# Interface edits in a nanobody designed against FKBP17-3

The target was the FKBP-type domain of FKBP17-3, a chloroplast peptidyl-prolyl cis-trans isomerase from Arabidopsis thaliana. The site comprised largely hydrophobic strand residues bordered by more polar loops.

Target sequence: GYLVVFDVKGQVHGTEQVFVDTFGGKGKSLAMVMDSRPYSKGLCQGIEHVLRSMKAGGKRRVIIPPSLGFGDRNVEFGQGLEIPPSATLDYIIEVDTVY

Starting nanobody: EVQLVESGGGLVKPGGSLRLSCAASGFTSSIEIMAWFRQAPGKEREFVSAISWSGSATYADSVKGRFTISRDNAKNSLYLQMNSLRAEDTAVYYCAAQLDVYGGRAARAFNVWGQGTLVTVSS

Modelled complex:
Amino acid sequence: GYLVVFDVKGQVHGTEQVFVDTFGGKGKSLAMVMDSRPYSKGLCQGIEHVLRSMKAGGKRRVIIPPSLGFGDRNVEFGQGLEIPPSATLDYIIEVDTVY
Amino acid sequence: EVQLVESGGGLVKPGGSLRLSCAASGFTSSIEIMAWFRQAPGKEREFVSAISWSGSATYADSVKGRFTISRDNAKNSLYLQMNSLRAEDTAVYYCAAQLDVYGGRAARAFNVWGQGTLVTVSS
């Protein structure tokens, strides 16, 4: 199957700016259907590529270039949190279940 | 509140067809992912199918080619067309949804579930 349930922490590379973090909370995990576009906030094409290579229980630390991330867009998350254009992204991903 | 209500279950002979519906109510935002799960007596709940807001669908291997998932985003409704039914498809079928809630900047895994609708495939 191609439904993946996972936890993720995303931040702008080289900074402490965290824009998504689902670790540490019950019921906070995300789900993604492969080839689903547009992606939920904080997720991107790069994450989909990484998830395709992962198995349940797997944990990865990955760096996503802008071309597979948010590109040239300035992405706003509210509360003054925004991702600058051409940002490189750091993610920690842990897969719970693959369906 | 937020509720999912399944309907369309029933008794059907092997080889028959059945269409399940799930109506979502009380939602204030779009529903990112909707899915069908099922639970046979004495077994753990298992994945059947899921569909994203954009219409991308996936299926468990055991139902590929026989079941078709669809959704109507305007009505917040989910459907499962089940063809070529087999005895092993007998189960309570549950509708599930992933909401973007709690201001956490990301969607939650399946955090709303229906009560289920019974499908019995028997001679």
């Amino acid at each position: 199957g191609y439904l993946v349930v996972f936890d993720v922490k995303g931040q702008v590379h080289g900074t402490e700016q965290v824009f998504v973090d689902t670790f540490g909370g019950k019921g906070k995990s995300l789900a993604m259907v492969m080839d689903s576009r547009p992606y939920s906030k904080g997720l991107c094409q790069g994450i989909e590529h990484v998830l395709r290579s992962m198995k349940a229980g797997g944990k990865r630390r990955v760096i996503i270039p802008p071309s597979l991330g948010f590109g040239d867009r300035n992405v706003e998350f509210g509360q003054g949190l925004e991702i600058p254009p051409s940002a490189t992204l750091d993610y920690i991903i842990e897969v719970d279940t693959v369906y | 509140e937020v509720q999912l209500v399944e309907s369309g279950g029933g008794l059907v002979k092997p080889g028959g067809s059945l269409r399940l519906s799930c109506a979502a109510s009380g939602f204030t935002s779009s529903i990112e992912i909707m899915a069908w799960f099922r639970q046979a007596p004495g077994k753990e709940r298992e994945f059947v199918s899921a569909i994203s807001w954009s219409g991308s669908a996936t299926y468990a291997d055991s139902v590929k080619g026989r079941f078709t998932i669809s959704r109507d985003n305007a009505k917040n409704s989910l459907y499962l067309q089940m063809n070529s039914l087999r005895a092993e498809d007998t189960a309570v079928y549950y509708c599930a949804a992933q909401l973007d809630v709690y201001g956490g900047r990301a969607a939650r895994a399946f955090n709303v579930w229906g009560q289920g609708t019974l499908v019995t495939v028997s001679s």

All structures, and all gains or losses in binding, were computed rather than measured. Residues were numbered sequentially along each chain, without an antibody scheme. Each mutant was made from, and compared with, the current lead, initially the starting nanobody.

1. Bearing p.Ser56Thr in CDR2, the binder was predicted to bind more strongly and became the current lead. The residue lost its hydrogen bond to the target's Asp35 backbone but packed against target Val33 as well as Ser36, plausibly helped by the added methyl group. Elsewhere, binder Glu32, Val101 and Tyr102 gained contacts with target Ser40, Leu30 and Lys41, respectively.

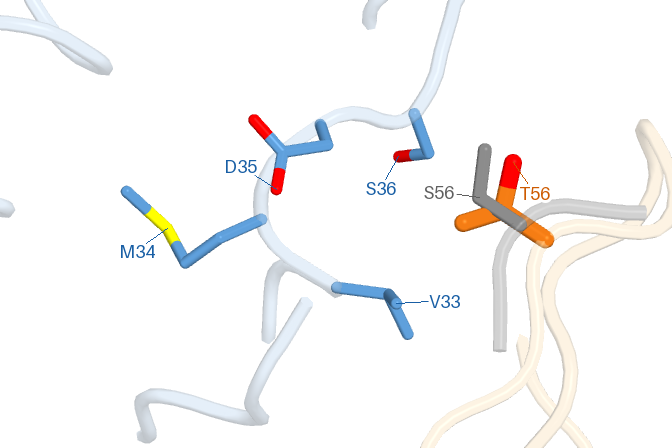
The p.Ser56Thr edit (old side chain gray, new orange) beside target Val33, Asp35 and Ser36 (blue). Each close-up shows one of several predicted models, with close polar atoms joined by dashes; the text follows the consensus of the predictions, so the two can differ.

2. For p.Thr58Tyr in CDR2, the prediction was a large loss of affinity. Threonine had hydrogen-bonded to the target's Gly1 backbone and rested against its Tyr2. With tyrosine, the binder could not be reliably placed, suggesting too little room for a ring.

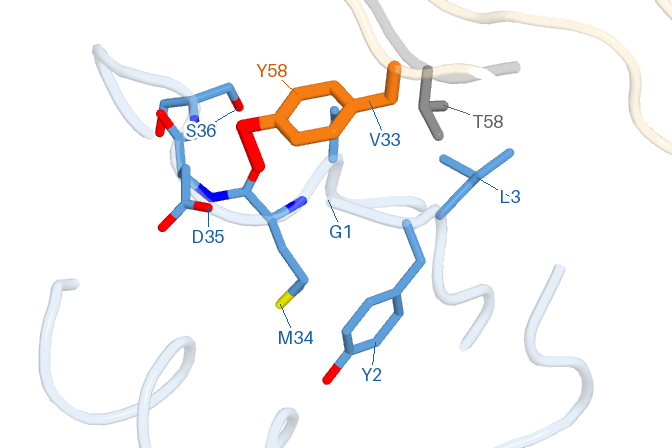
The p.Thr58Tyr edit with target Gly1, Tyr2 and Leu3.

3. In the p.Thr56Tyr mutant, predicted recognition was about the same, so threonine stayed. The ring contacted target Asp35 and Ser36 instead of Val33 and Ser36, suggesting that this position could accommodate bulk.

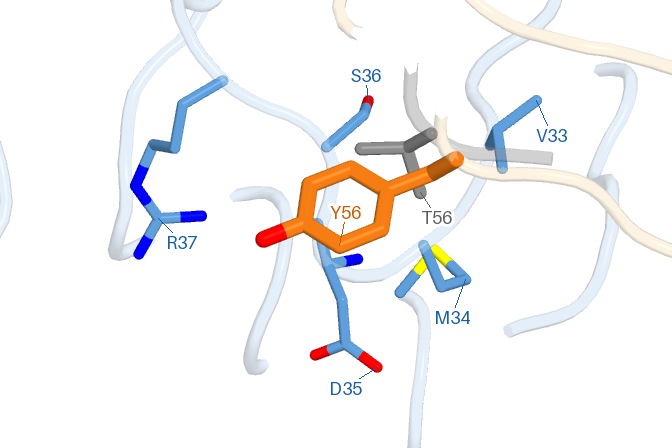
The p.Thr56Tyr edit near target Val33, Asp35 and Ser36.

4. The p.Thr58Ala edit was predicted to leave the binder far better able to bind, and was carried forward. Alanine still met target Tyr2. Threonine's hydrogen bond to target Gly1 gave way to a backbone-to-backbone bond from binder Ala57, and binder Ala50 reached target Leu3. The smaller side chain probably let CDR2 settle closer.

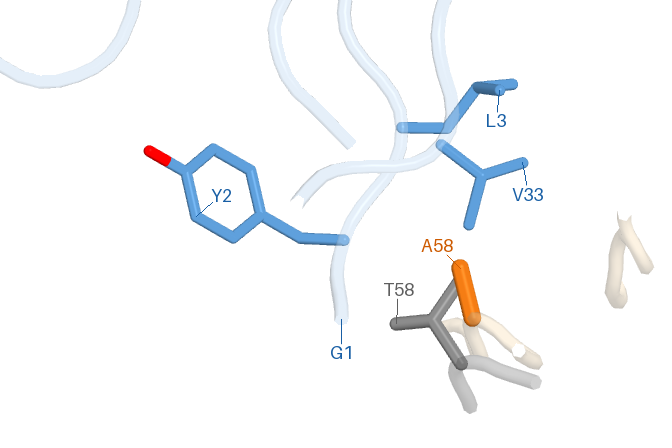
The p.Thr58Ala edit with target Gly1, Tyr2 and Leu3.

5. Against the target, p.Gln98His in CDR3 was predicted to perform worse than the current lead. Like glutamine, histidine contacted target Leu30 and Ala31 and hydrogen-bonded to the latter's backbone. However, the binder shifted, separating its Ala50 from target Leu3 and its Phe110 from target Ala31. The rigid ring may have fitted less easily than the flexible amide.

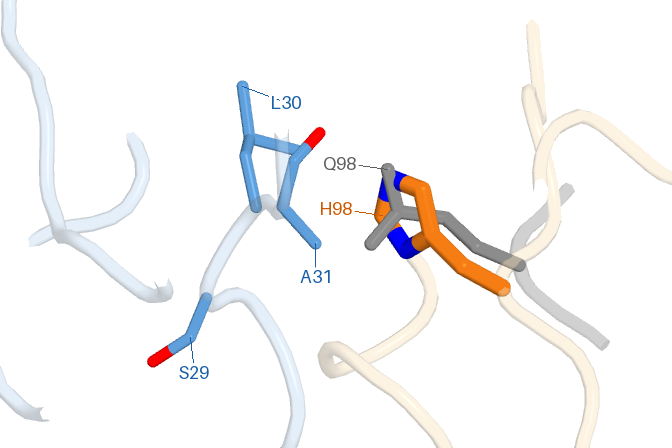
The p.Gln98His edit beside target Leu30 and Ala31.

6. In terms of modelled binding, p.Val101Asp in CDR3 made the binder inferior to the current lead. Valine had lain against target Leu30, whereas aspartate found no lasting partner, consistent with charge suiting this nonpolar patch poorly. The binder moved, and although its Arg108 gained a salt bridge to target Asp96, its Ala109 lost a backbone hydrogen bond to target Ser29.

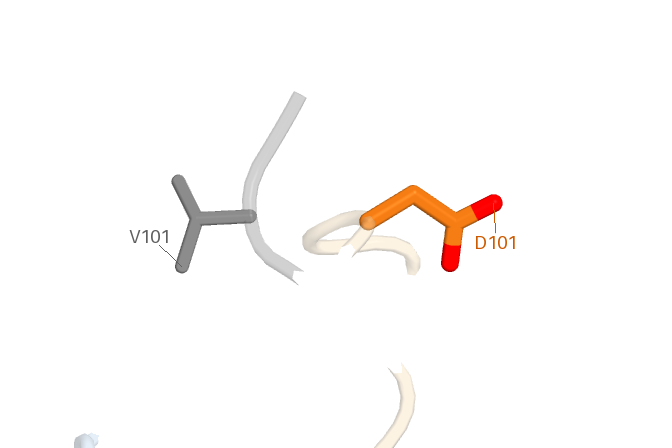
The p.Val101Asp edit, with the earlier binder superimposed on the new pose.

7. Bearing p.Ala58Phe, the binder was expected to bind much less strongly. Alanine had fitted against target Tyr2, but phenylalanine yielded no dependable complex, again suggesting crowding.

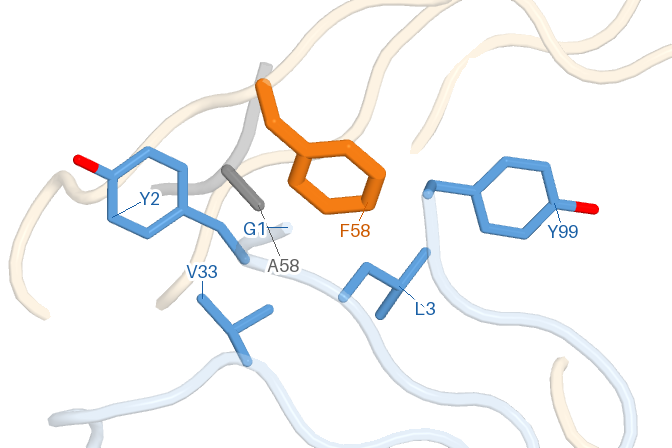
The p.Ala58Phe edit near target Tyr2, Leu3 and Tyr99.

8. For p.Ala58Ile with p.Arg105His in CDR3, a large drop in affinity was predicted. Isoleucine touched target Gly1, Tyr2 and Leu3, but binder Ala57 lost its backbone bond and binder Ala50 its packing. Arginine had only grazed target Gln79, and histidine made no persistent contact. Bulk at position 58 seemed the likelier cause, although the edits were not separated.

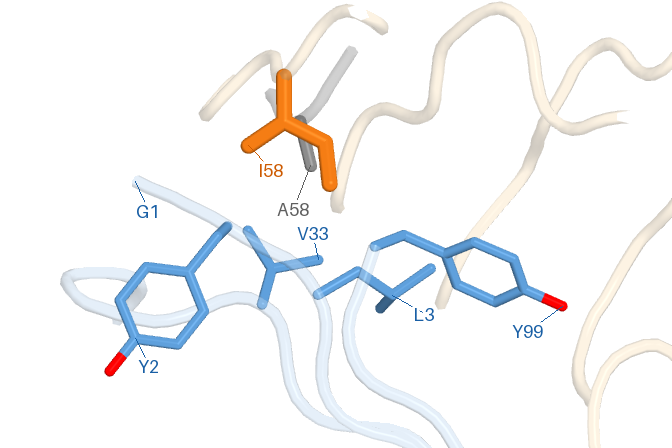
The p.Ala58Ile edit with target Gly1, Tyr2 and Leu3.

9. In the mutant combining p.Ile33Trp in CDR1 with p.Val101Met, predicted recognition was far poorer. Isoleucine had covered target Ala31 and Val33, and valine target Leu30, but no trustworthy arrangement emerged for their replacements. Either larger side chain could have disrupted the fit.

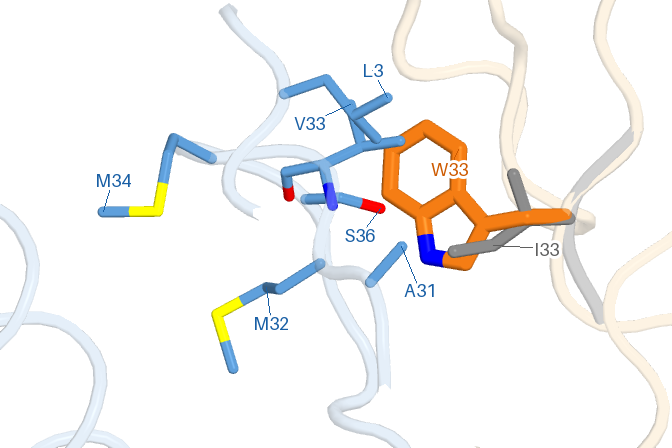
The p.Ile33Trp edit, overlaid on the earlier design's pose, near target Ala31 and Val33.

10. Together, p.Val101Ile and p.Gly103Tyr in CDR3 were predicted to leave the binder better able to bind, and both entered the current lead. Isoleucine retained target Leu30 and also reached Val20. Glycine had skimmed target Phe77, Gln79 and Leu81, while tyrosine held no stable contact. Wider hydrophobic packing at position 101 was a plausible explanation, but neither edit was tested alone.

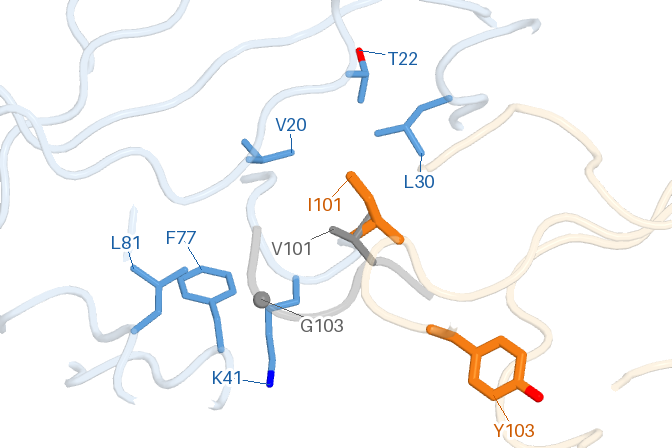
The p.Val101Ile and p.Gly103Tyr edits with target Val20, Leu30 and Phe77.

11. The p.Ala109Tyr mutant, edited in CDR3, performed worse than the current lead in the predictions. The residue kept its backbone bond to target Ser29 and its contact with target Val5, but packed against target Ser29 and Ala31 in place of Leu30. Binder Gln98 also lost that leucine, so the ring may have disturbed neighbouring packing.

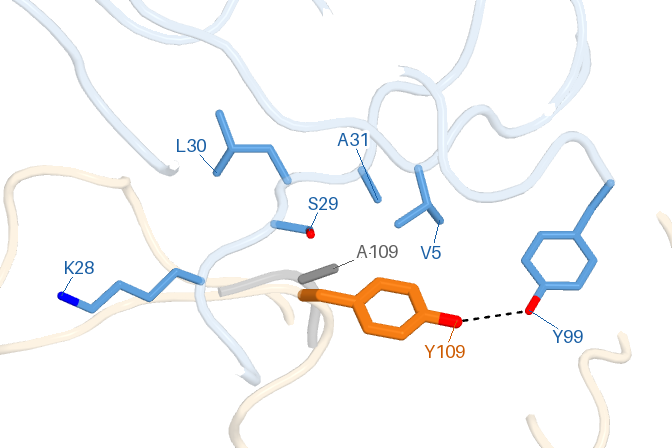
The p.Ala109Tyr edit beside target Val5, Ser29, Leu30 and Ala31.

12. In terms of predicted binding, p.Gln98His, repeated in the newer background, was inferior to the current lead. Histidine again preserved glutamine's contacts with target Leu30 and Ala31, while binder Ala109 traded packing against target Leu30 for Ser29. These modest differences did not clearly explain the loss.

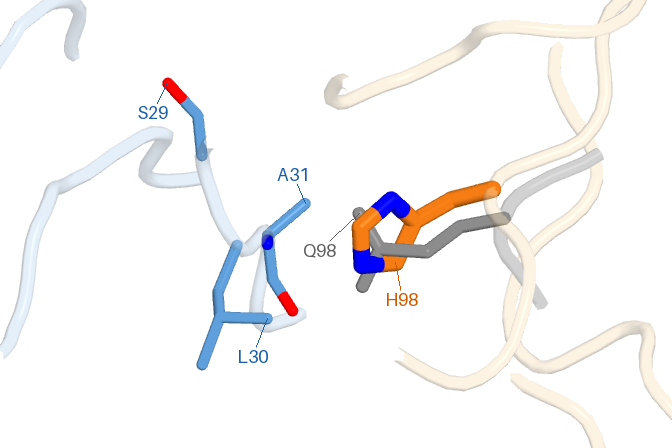
The p.Gln98His edit with target Ser29, Leu30 and Ala31.

13. Bearing p.Ala57Pro in CDR2, the binder was predicted to bind with roughly unchanged strength, and alanine was retained. The backbone bond to target Gly1 survived. Because proline lacks an amide hydrogen, this bond presumably used the binder's carbonyl oxygen.

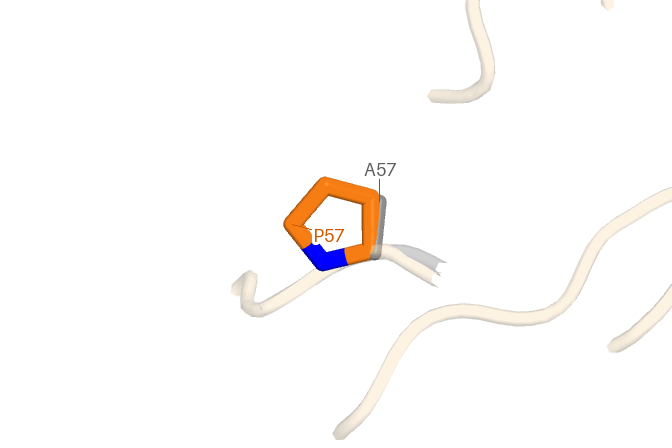
The p.Ala57Pro edit in close-up.

14. For p.Ser52Arg in CDR2, no real difference in affinity was predicted, and serine stayed. Arginine maintained the packing with target Val33 and the hydrogen bond to target Ser36, adding another to the target's Pro38 backbone. Losses elsewhere, including the bond from binder Ser54 to the target's Arg37 backbone, may have cancelled that gain.

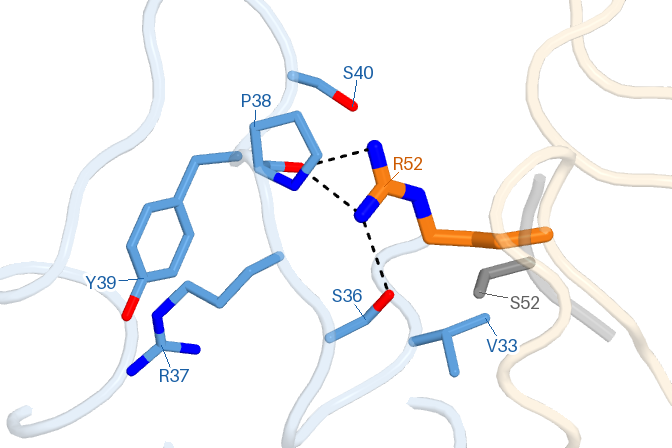
The p.Ser52Arg edit near target Val33, Ser36, Arg37 and Pro38.

15. In the mutant pairing p.Ile101Asp with p.Ala107His in CDR3, modelled recognition was poorer. Aspartate gave up isoleucine's contacts with target Val20 and Leu30, while position 107 remained at the fringe of the interface. The earlier aspartate mutant pointed to lost hydrophobic packing, without excluding a cost from histidine.

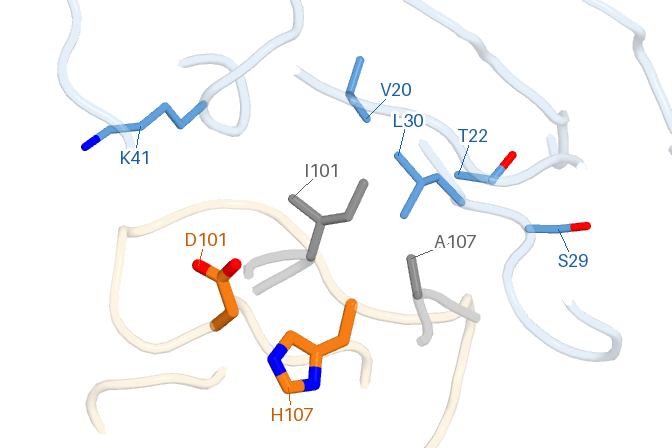
The p.Ile101Asp and p.Ala107His edits with target Val20, Ser29 and Leu30.

16. The p.Ala58Met edit was predicted to leave the binder far less able to bind. No credible complex was obtained, suggesting that even a flexible side chain was too large for alanine's place beside target Tyr2.

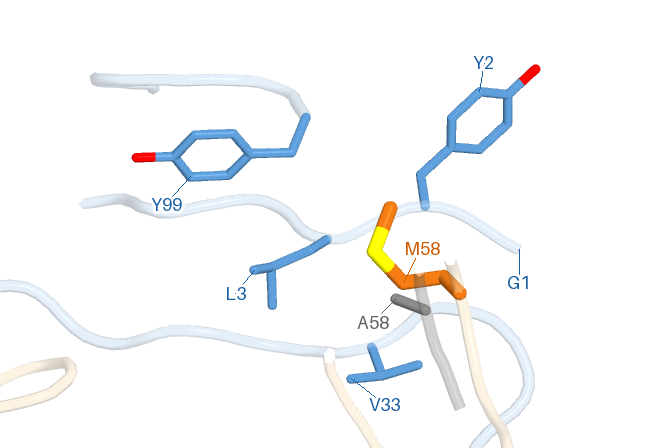
The p.Ala58Met edit near target Gly1, Tyr2 and Leu3.

17. Against the target, p.Ile33Tyr was computed to perform far worse than the current lead. Tyrosine kept target Ala31 and Val33, added Met32 and hydrogen-bonded to the Val33 backbone. Yet binder Ala50, Ser52 and Gln98 lost packing with target Leu3, Val33 and Leu30, respectively. The ring possibly propped the surrounding surfaces apart.

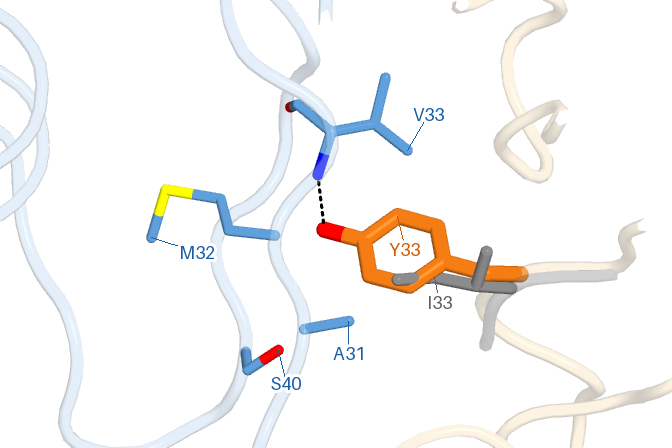
The p.Ile33Tyr edit beside target Ala31, Met32 and Val33.

18. In terms of expected binding, p.Ala58Tyr made the binder far inferior to the current lead. Replacing the methyl group beside target Tyr2 left the binder's position unresolved, consistent with the other bulky replacements here.

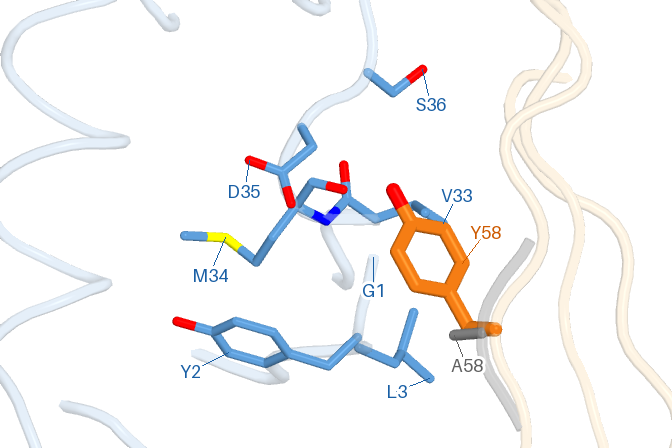
The p.Ala58Tyr edit, overlaid on the earlier design's pose, near target Gly1, Tyr2 and Leu3.

The best design overall was mutant 10, carrying p.Ser56Thr, p.Thr58Ala, p.Val101Ile and p.Gly103Tyr. Its interface was confidently modelled, and its predicted binding was far better than that of the starting nanobody.

Final sequence: EVQLVESGGGLVKPGGSLRLSCAASGFTSSIEIMAWFRQAPGKEREFVSAISWSGTAAYADSVKGRFTISRDNAKNSLYLQMNSLRAEDTAVYYCAAQLDIYYGRAARAFNVWGQGTLVTVSS

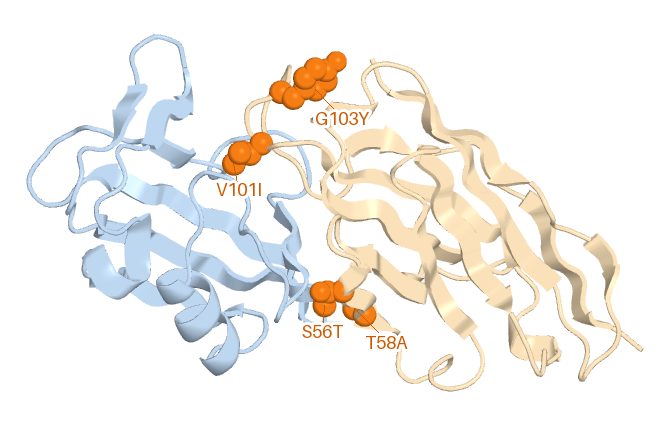
The final complex, with the target pale blue, the binder pale orange and the changed side chains as orange spheres.

Overall, the predictions favored compact nonpolar side chains and close backbone pairing. In CDR2, that meant alanine at position 58, with neighbouring residue 57 bonded to target Gly1, and threonine or tyrosine at 56. Over the target's strands, they favored binder Ile33 against Ala31 and Val33, binder Gln98 bonded to Ala31, and binder Ala109 paired with Ser29. Binder Ile101, introduced alongside Tyr103, covered target Val20 and Leu30. The unedited binder residues Phe47 and Phe110 packed around target Leu3, while binder Glu32, Ser52 and Ser54 hydrogen-bonded to the adjoining polar loop.

The predictions disfavored bulk at binder position 58, aromatic rings at 33 and 109, histidine at 98 and aspartate at 101. Extra contacts from a larger side chain brought no predicted benefit when they came at the expense of the surrounding fit.